User: What surface does the binder cover? The target is an acyl carrier protein from Pseudobutyrivibrio, and the binder is a 75-residue minibinder.

Target: MAACNYIYEMVEVGKMTILERLKNVLMNNYNVAEELFDGNTSFVDDLHLDSLELLEMILTIEDEFDITIPEEKVESITTINELVSVIENAEVAG

Starting binder: SIEALLPPGERPAYRRMMRRKQRPIDPLNALLDRTRAIIRALAEKNGLSEKEERDLVRAALEVHKAAKAEIMAMQ

Predicted starting complex, target first:
């Protein structure tokens, strides 16, 4: 019974938690200043990630959130908002 | 960026230096992109699952990360 309530509470606040968890992952694993965490922030244009760094970031996120992001969706992820949406959809599907 | 903090007259020299450091990495990034495109094509042709395709991409990334680390260490 307690495990069911815990899962329900995580779903209720998951969207805000996803952004906070994502922020922590990026700040801990990359030198991303907190003021750059705007939903429209671009990984390439604003954070200057190259192809290797972007792919590594995606794979780190998959491990953190225990999800699989299809390769075709990875290529469409340009901003923080897009990544959050992909994580939300993957967690719901999972 | 560091460039924006430099006097305008020093920016061209800074850009040349950064191009030299990035020059050996540009082909490596292009190779990774080509490898991912090949994996995509193989996945479609052979009906690989999303997980199978992702596992191949993870393997390719590990190879390219090791190569990038060696290139950076030589600079």

Model: It covers a largely helical patch where the target's Leu52, Leu55 and Leu59 lie among acidic residues, including Asp50, Glu56, Glu62, Asp63 and Glu71. Two binder helices face it. All structures and binding outcomes here are computed, not measured.

User: The starting design is the first template, and any candidate predicted to bind better takes its place. On the binder's second helix, Val57 rests against the target's Leu55. Is valine 57 to lysine an upgrade or a downgrade?

Model: A predicted upgrade, and it becomes the template. Lys57 lies along the target's Leu59 and forms a salt bridge with Glu71, which the binder's Arg54 stops bridging. Lysine probably suits this spot by offering a greasy stem to the leucine and a positive tip to the acid.

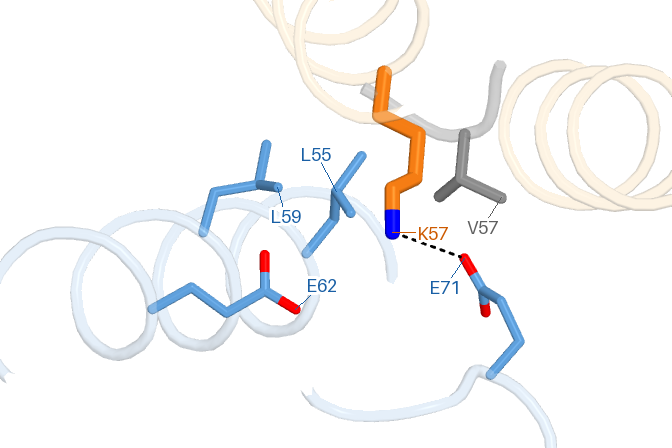
Valine 57 to lysine near target Leu55, Leu59, Glu62 and Glu71, with the old side chain gray, the new one orange and target residues blue. Here and below, any dashes link polar atoms that lie close in one sampled model; the text follows the consensus of the predictions, so the two can differ.

User: The binder's Arg54 now hydrogen-bonds to the target's Thr68 and Ile67 backbone. Characterise the effect of arginine 54 to aspartate.

Model: Strongly unfavourable in the prediction, with no reliable docking. Aspartate likely cannot replace those bonds and brings negative charge to an acidic surface.

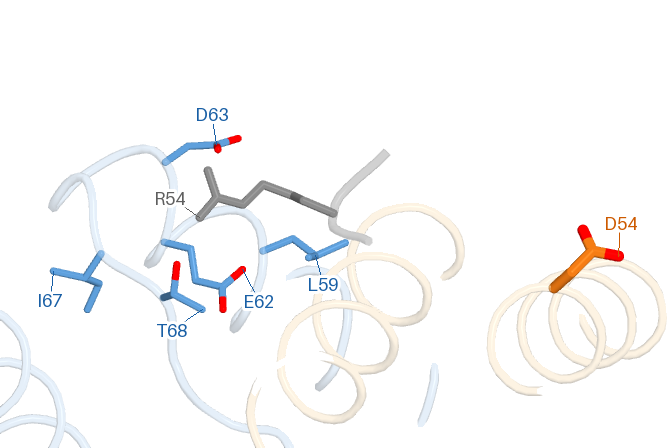
Arginine 54 to aspartate beside target Glu62, Asp63, Ile67 and Thr68.

User: Take arginine 40 to valine, lysine 57 to glutamate and lysine 68 to arginine. The first two positions contact the target's Glu71, while Lys68 bridges its Asp50 and touches Leu52. Is this candidate predicted to bind better?

Model: No, predicted far worse, without a dependable placement. Reversing a charge beside the target's Glu71 is a plausible cause, but the three replacements are not separated here.

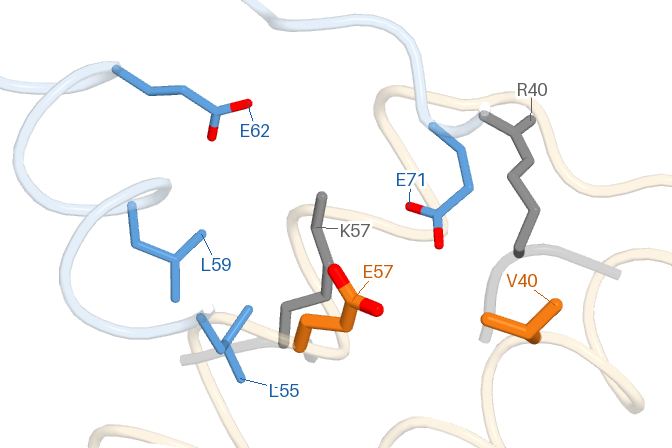
Lysine 57 to glutamate and arginine 40 to valine near target Leu59 and Glu71.

User: What does lysine 57 to alanine do, given that the lysine meets the target's Leu59 and Glu71?

Model: It sharply weakens predicted binding and leaves the complex uncertain. A methyl group presumably offers too little reach for either partner.

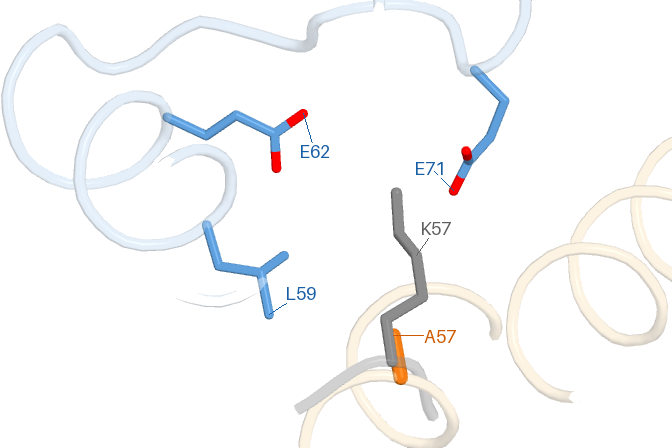
Lysine 57 to alanine near target Leu59, Glu62 and Glu71.

User: Binder residues Lys57, Arg58 and Lys65 bridge the target's Glu71, Asp63 and Glu56, respectively. Is combining lysine 57 to leucine, arginine 58 to glutamate and lysine 65 to asparagine an upgrade or a downgrade?

Model: A large predicted downgrade, with no trustworthy arrangement. Three positive charges go and a negative one arrives, which probably spoils the match to the acids, though individual shares are unknown.

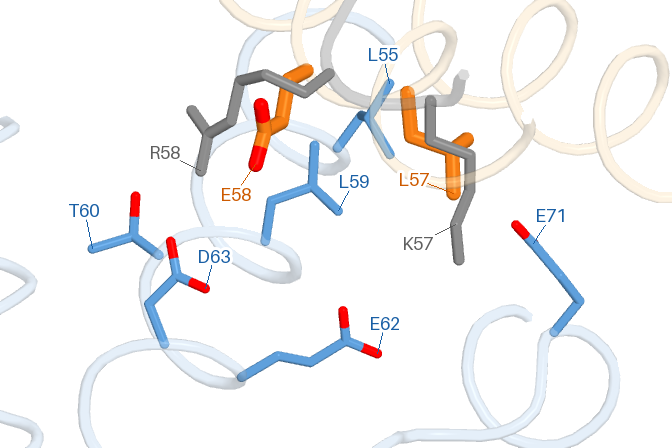
Lysine 57 to leucine and arginine 58 to glutamate near target Leu59, Asp63 and Glu71.

User: The binder's Glu53 sits close to a like charge, the target's Glu71. Characterise glutamate 53 to phenylalanine.

Model: Neutral: predicted binding is about the same, so the template stays. The ring only grazes Glu71, and the repulsion it removes may have cost little.

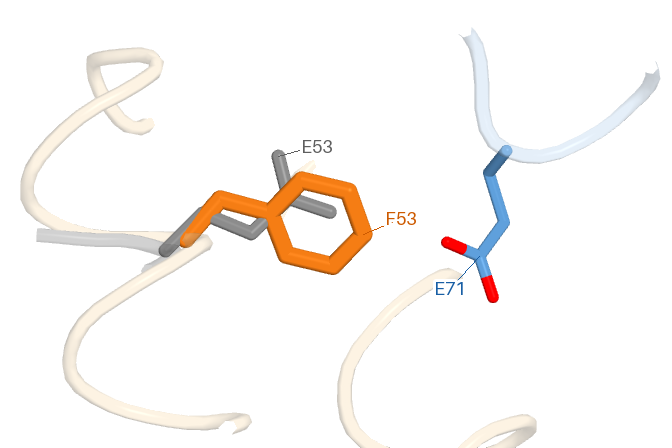
Glutamate 53 to phenylalanine beside target Glu71.

User: On the binder's first helix, Arg36 touches the target's Leu55 and bridges Glu71. Lys57 and Arg58 both lean on its Leu59 while pairing with acids. Do arginine 36 to glutamate, lysine 57 to threonine and arginine 58 to tyrosine make a better binder?

Model: No, predicted much worse, and the docking is unresolved. Losing three salt bridges together is a likely explanation.

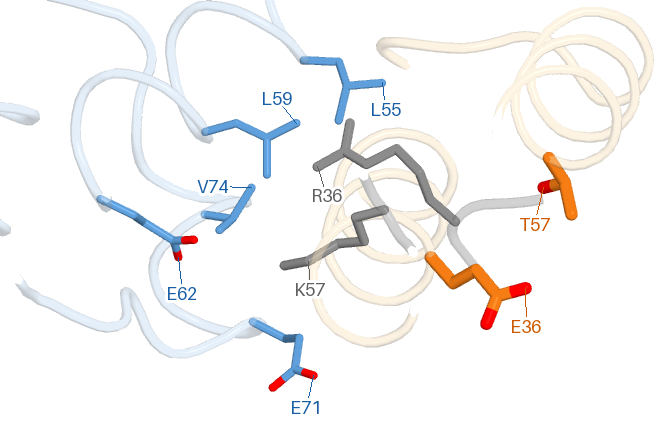
Arginine 36 to glutamate and lysine 57 to threonine near target Leu55, Leu59 and Glu71.

User: The binder's Asp33 hydrogen-bonds to the target's Ser51, and its Glu50 and Arg54 to the target's Thr68. What do aspartate 33 to tyrosine, glutamate 50 to aspartate and arginine 54 to isoleucine do?

Model: They greatly weaken modelled binding, leaving no credible fit. Disrupted hydrogen bonds may be responsible, but no single replacement can be blamed.

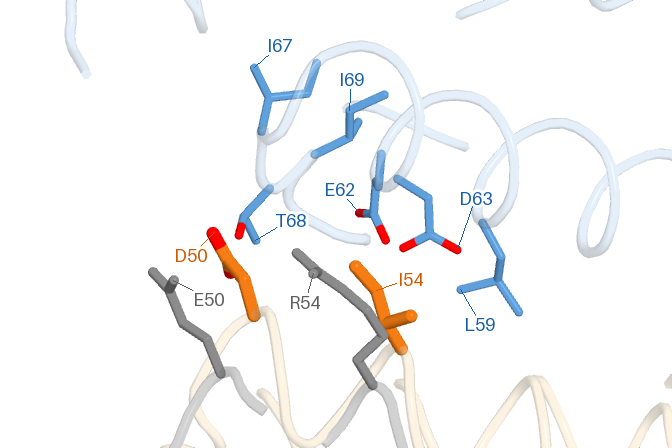
Arginine 54 to isoleucine and glutamate 50 to aspartate near target Ile67 and Thr68.

User: Is lysine 57 to glutamate alone, at the contact with the target's Leu59 and Glu71, an upgrade or a downgrade?

Model: A steep predicted downgrade, with no settled docking. Repulsion likely replaces the salt bridge. This could account for the earlier candidate containing it, so that result says little about binder positions 40 and 68.

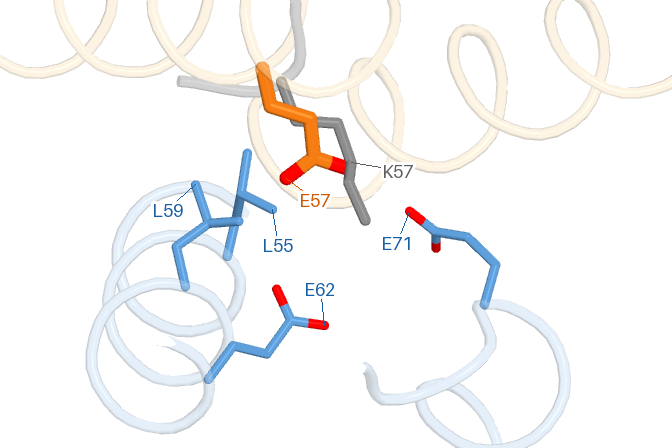
Lysine 57 to glutamate near target Leu55, Leu59, Glu62 and Glu71.

User: The binder's Leu61 nestles among the target's three leucines and Glu56. Characterise leucine 61 to isoleucine together with arginine 36 to glutamate and arginine 54 to lysine, where the arginines bond to the target's Glu71 and Thr68.

Model: Very unfavourable as computed, with the placement in doubt. The charge reversal is a suspect, but the two conservative replacements also change shape and may contribute.

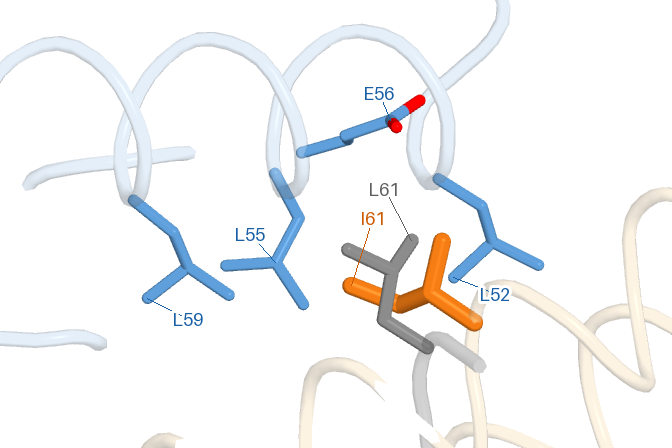
Leucine 61 to isoleucine among target Leu52, Leu55, Glu56 and Leu59.

User: At that same cluster of target leucines, is leucine 61 to tyrosine predicted to bind better?

Model: No, predicted worse, with no convincing complex. A larger, rigid ring with a hydroxyl probably fits poorly where leucine nestles.

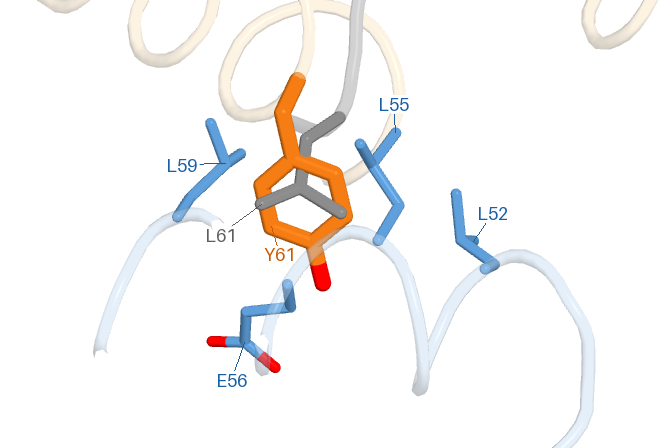
Leucine 61 to tyrosine among target Leu52, Leu55, Glu56 and Leu59.

User: What do arginine 36 to tryptophan, glutamate 50 to aspartate and arginine 58 to glutamine do? The old residues bond to the target's Glu71, Thr68 and Asp63, respectively.

Model: They weaken predicted binding severely, and no reliable fit emerges. Two salt bridges are forfeited, which may matter, but the result belongs to the combination.

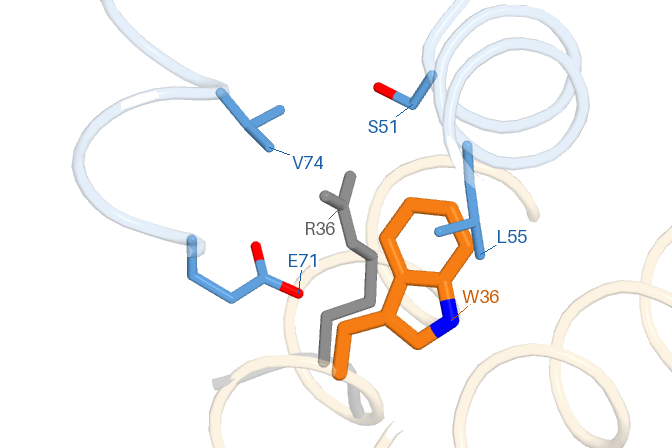
Arginine 36 to tryptophan near target Ser51, Leu55, Glu71 and Val74.

User: Back at the contact with the target's Leu59 and Glu71, is lysine 57 to arginine an upgrade or a downgrade?

Model: A large predicted downgrade, with uncertain docking. Positive charge alone appears insufficient. Arginine's broader tip may fit badly, though the contacts do not settle why.

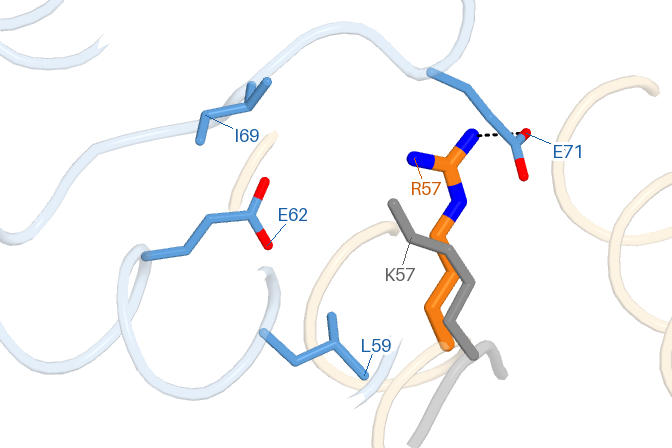
Lysine 57 to arginine near target Leu59, Glu62, Ile69 and Glu71.

User: Characterise arginine 36 to asparagine, where the arginine spans the target's Leu55 and Glu71.

Model: Strongly unfavourable in the model, with no dependable arrangement. Short, polar asparagine probably supplies neither the cover for Leu55 nor a substitute for the salt bridge.

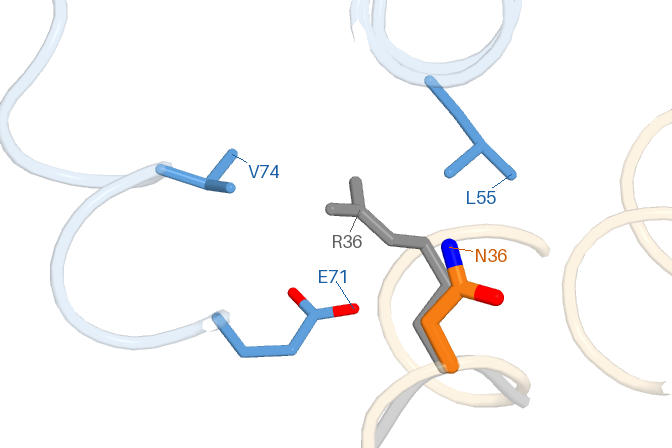
Arginine 36 to asparagine near target Leu55, Glu71 and Val74.

User: The binder's Asn29 and Asp33 hydrogen-bond to the target's Asp50 and Ser51, respectively, and Arg36 meets its Leu55 and Glu71. Do asparagine 29 to alanine, aspartate 33 to leucine and arginine 36 to tryptophan make a better binder?

Model: Yes, predicted better, and all three enter the template. The binder shifts. Ala29 touches the target's Ser51, Leu33 meets its Leu55, Val74 and Glu75, and Trp36 covers its Leu55 and Leu59. The binder's Arg23 also gains a bridge to the target's Asp45. Broader hydrophobic contact likely outweighs the lost polar bonds. No replacement earns sole credit, and the same tryptophan fares poorly with its earlier companions.

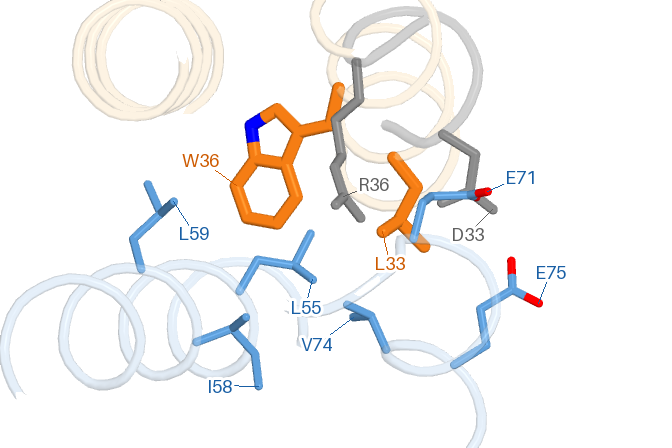
Arginine 36 to tryptophan and aspartate 33 to leucine near target Leu55, Leu59, Val74 and Glu75.

User: The binder's Ala66 has no consistent contact with the target. What does alanine 66 to leucine do?

Model: Nothing notable; predicted binding holds steady and the template is unchanged. Leucine makes no lasting contact either, which probably explains it.

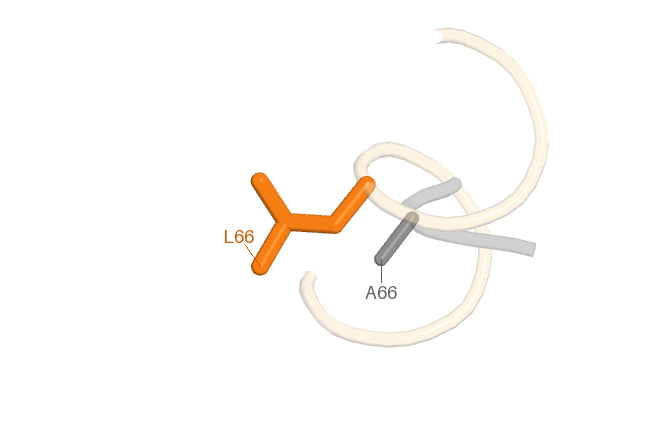
Alanine 66 to leucine, with no target residue close enough to draw.

User: The binder's His64 just brushes the target's Leu52. Is histidine 64 to methionine an upgrade or a downgrade?

Model: A predicted upgrade, carried into the template. Met64 settles against Leu52, and the binder's Leu61 and Lys65 gain contact with the target's Leu52 and Glu56, although its Arg23 loses the Asp45 bridge. A flexible, nonpolar side chain likely moulds to the leucine better than a polar ring.

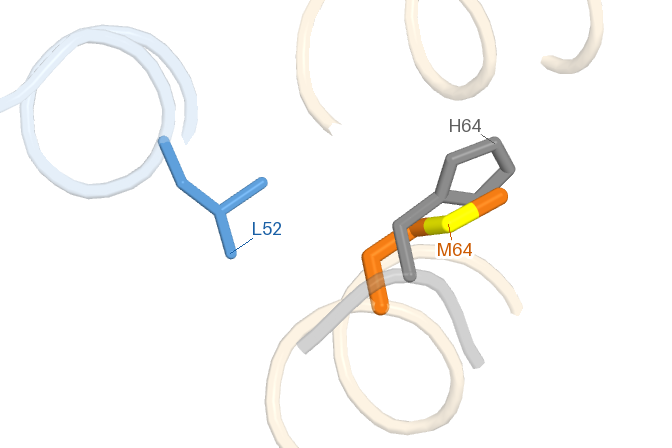
Histidine 64 to methionine beside target Leu52.

User: Leu42, on the binder's first helix, makes no regular target contact. Characterise leucine 42 to phenylalanine.

Model: Neutral: computed binding is essentially unaltered, and the template stays. The ring also stays clear of the target, so its bulk presumably adds nothing there.

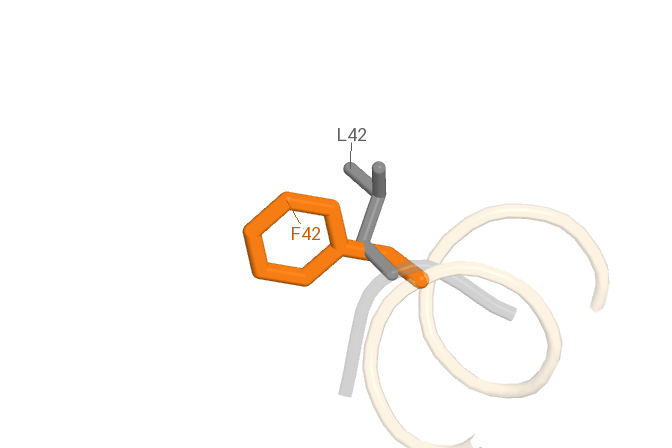
Leucine 42 to phenylalanine, with no target residue close enough to draw.

User: The binder's Gln22 skims the target's His48 and Asp50, Asp26 hydrogen-bonds to its Ser51, and Trp36 covers its Leu55 and Leu59. Do glutamine 22 to valine, aspartate 26 to serine and tryptophan 36 to isoleucine make a better binder?

Model: No, predicted far worse. Val22 loses touch with the target, Ser26 bonds to Ser51 through its backbone, and Ile36 only grazes the target's Leu59 and Glu71. Reduced cover of the leucines is a plausible cause, but it is not isolated.

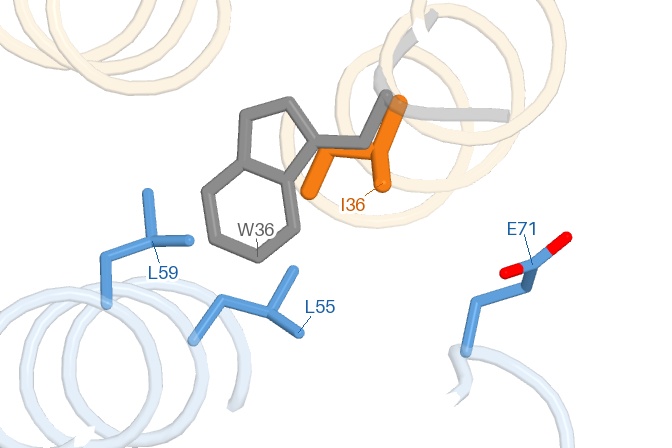
Tryptophan 36 to isoleucine near target Leu55, Leu59 and Glu71.

User: Which design comes out best overall?

Model: The one with valine 57 to lysine, asparagine 29 to alanine, aspartate 33 to leucine, arginine 36 to tryptophan and histidine 64 to methionine. It is predicted to bind far better than the start, with a confidently modelled interface.

Final binder: SIEALLPPGERPAYRRMMRRKQRPIDPLAALLLRTWAIIRALAEKNGLSEKEERDLKRAALEVMKAAKAEIMAMQ

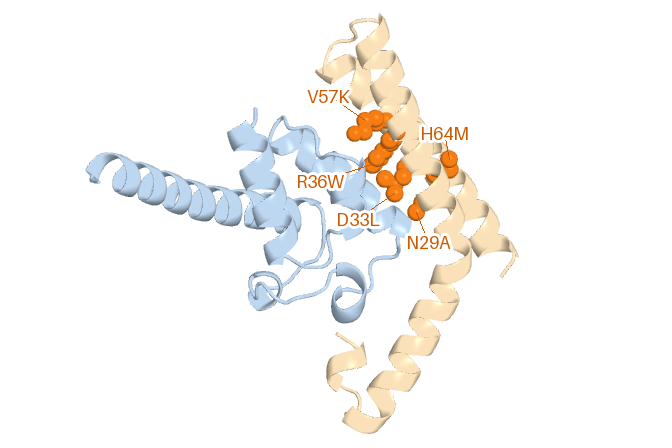
The whole final complex, with the target pale blue, the binder pale orange and the side chains that differ from the start as orange spheres.

User: What does this target want from a binder?

Model: The predictions favour a hydrophobic centre ringed by positive charge. The binder's Leu32, Leu33 and Trp36 cover the target's Leu55, with Trp36 also reaching Leu59, while its Ile25, Leu61 and Met64 gather around the target's Leu52. Small Ala29 and hydrogen-bonding Asp26 meet the target's Ser51.

Around that centre, long basic side chains pair with target acids: Arg19 with Asp45, Arg54 with Asp66, Arg58 with Asp63, Lys65 with Glu56, and Lys68 with Asp50 and Glu53. Lys57, which bridges the target's Glu62 in the final model, is preferred to every alternative tried there, even arginine, although those comparisons precede the binder's shift. Several of the other contacts are never tested singly.

On the binder, the predictions argue against acids at 54 or 57, a short polar residue at 36, tyrosine at 61 and removing several salt bridges at once. Added bulk at 42, 53 or 66, where there is little or no target contact, brings no expected gain.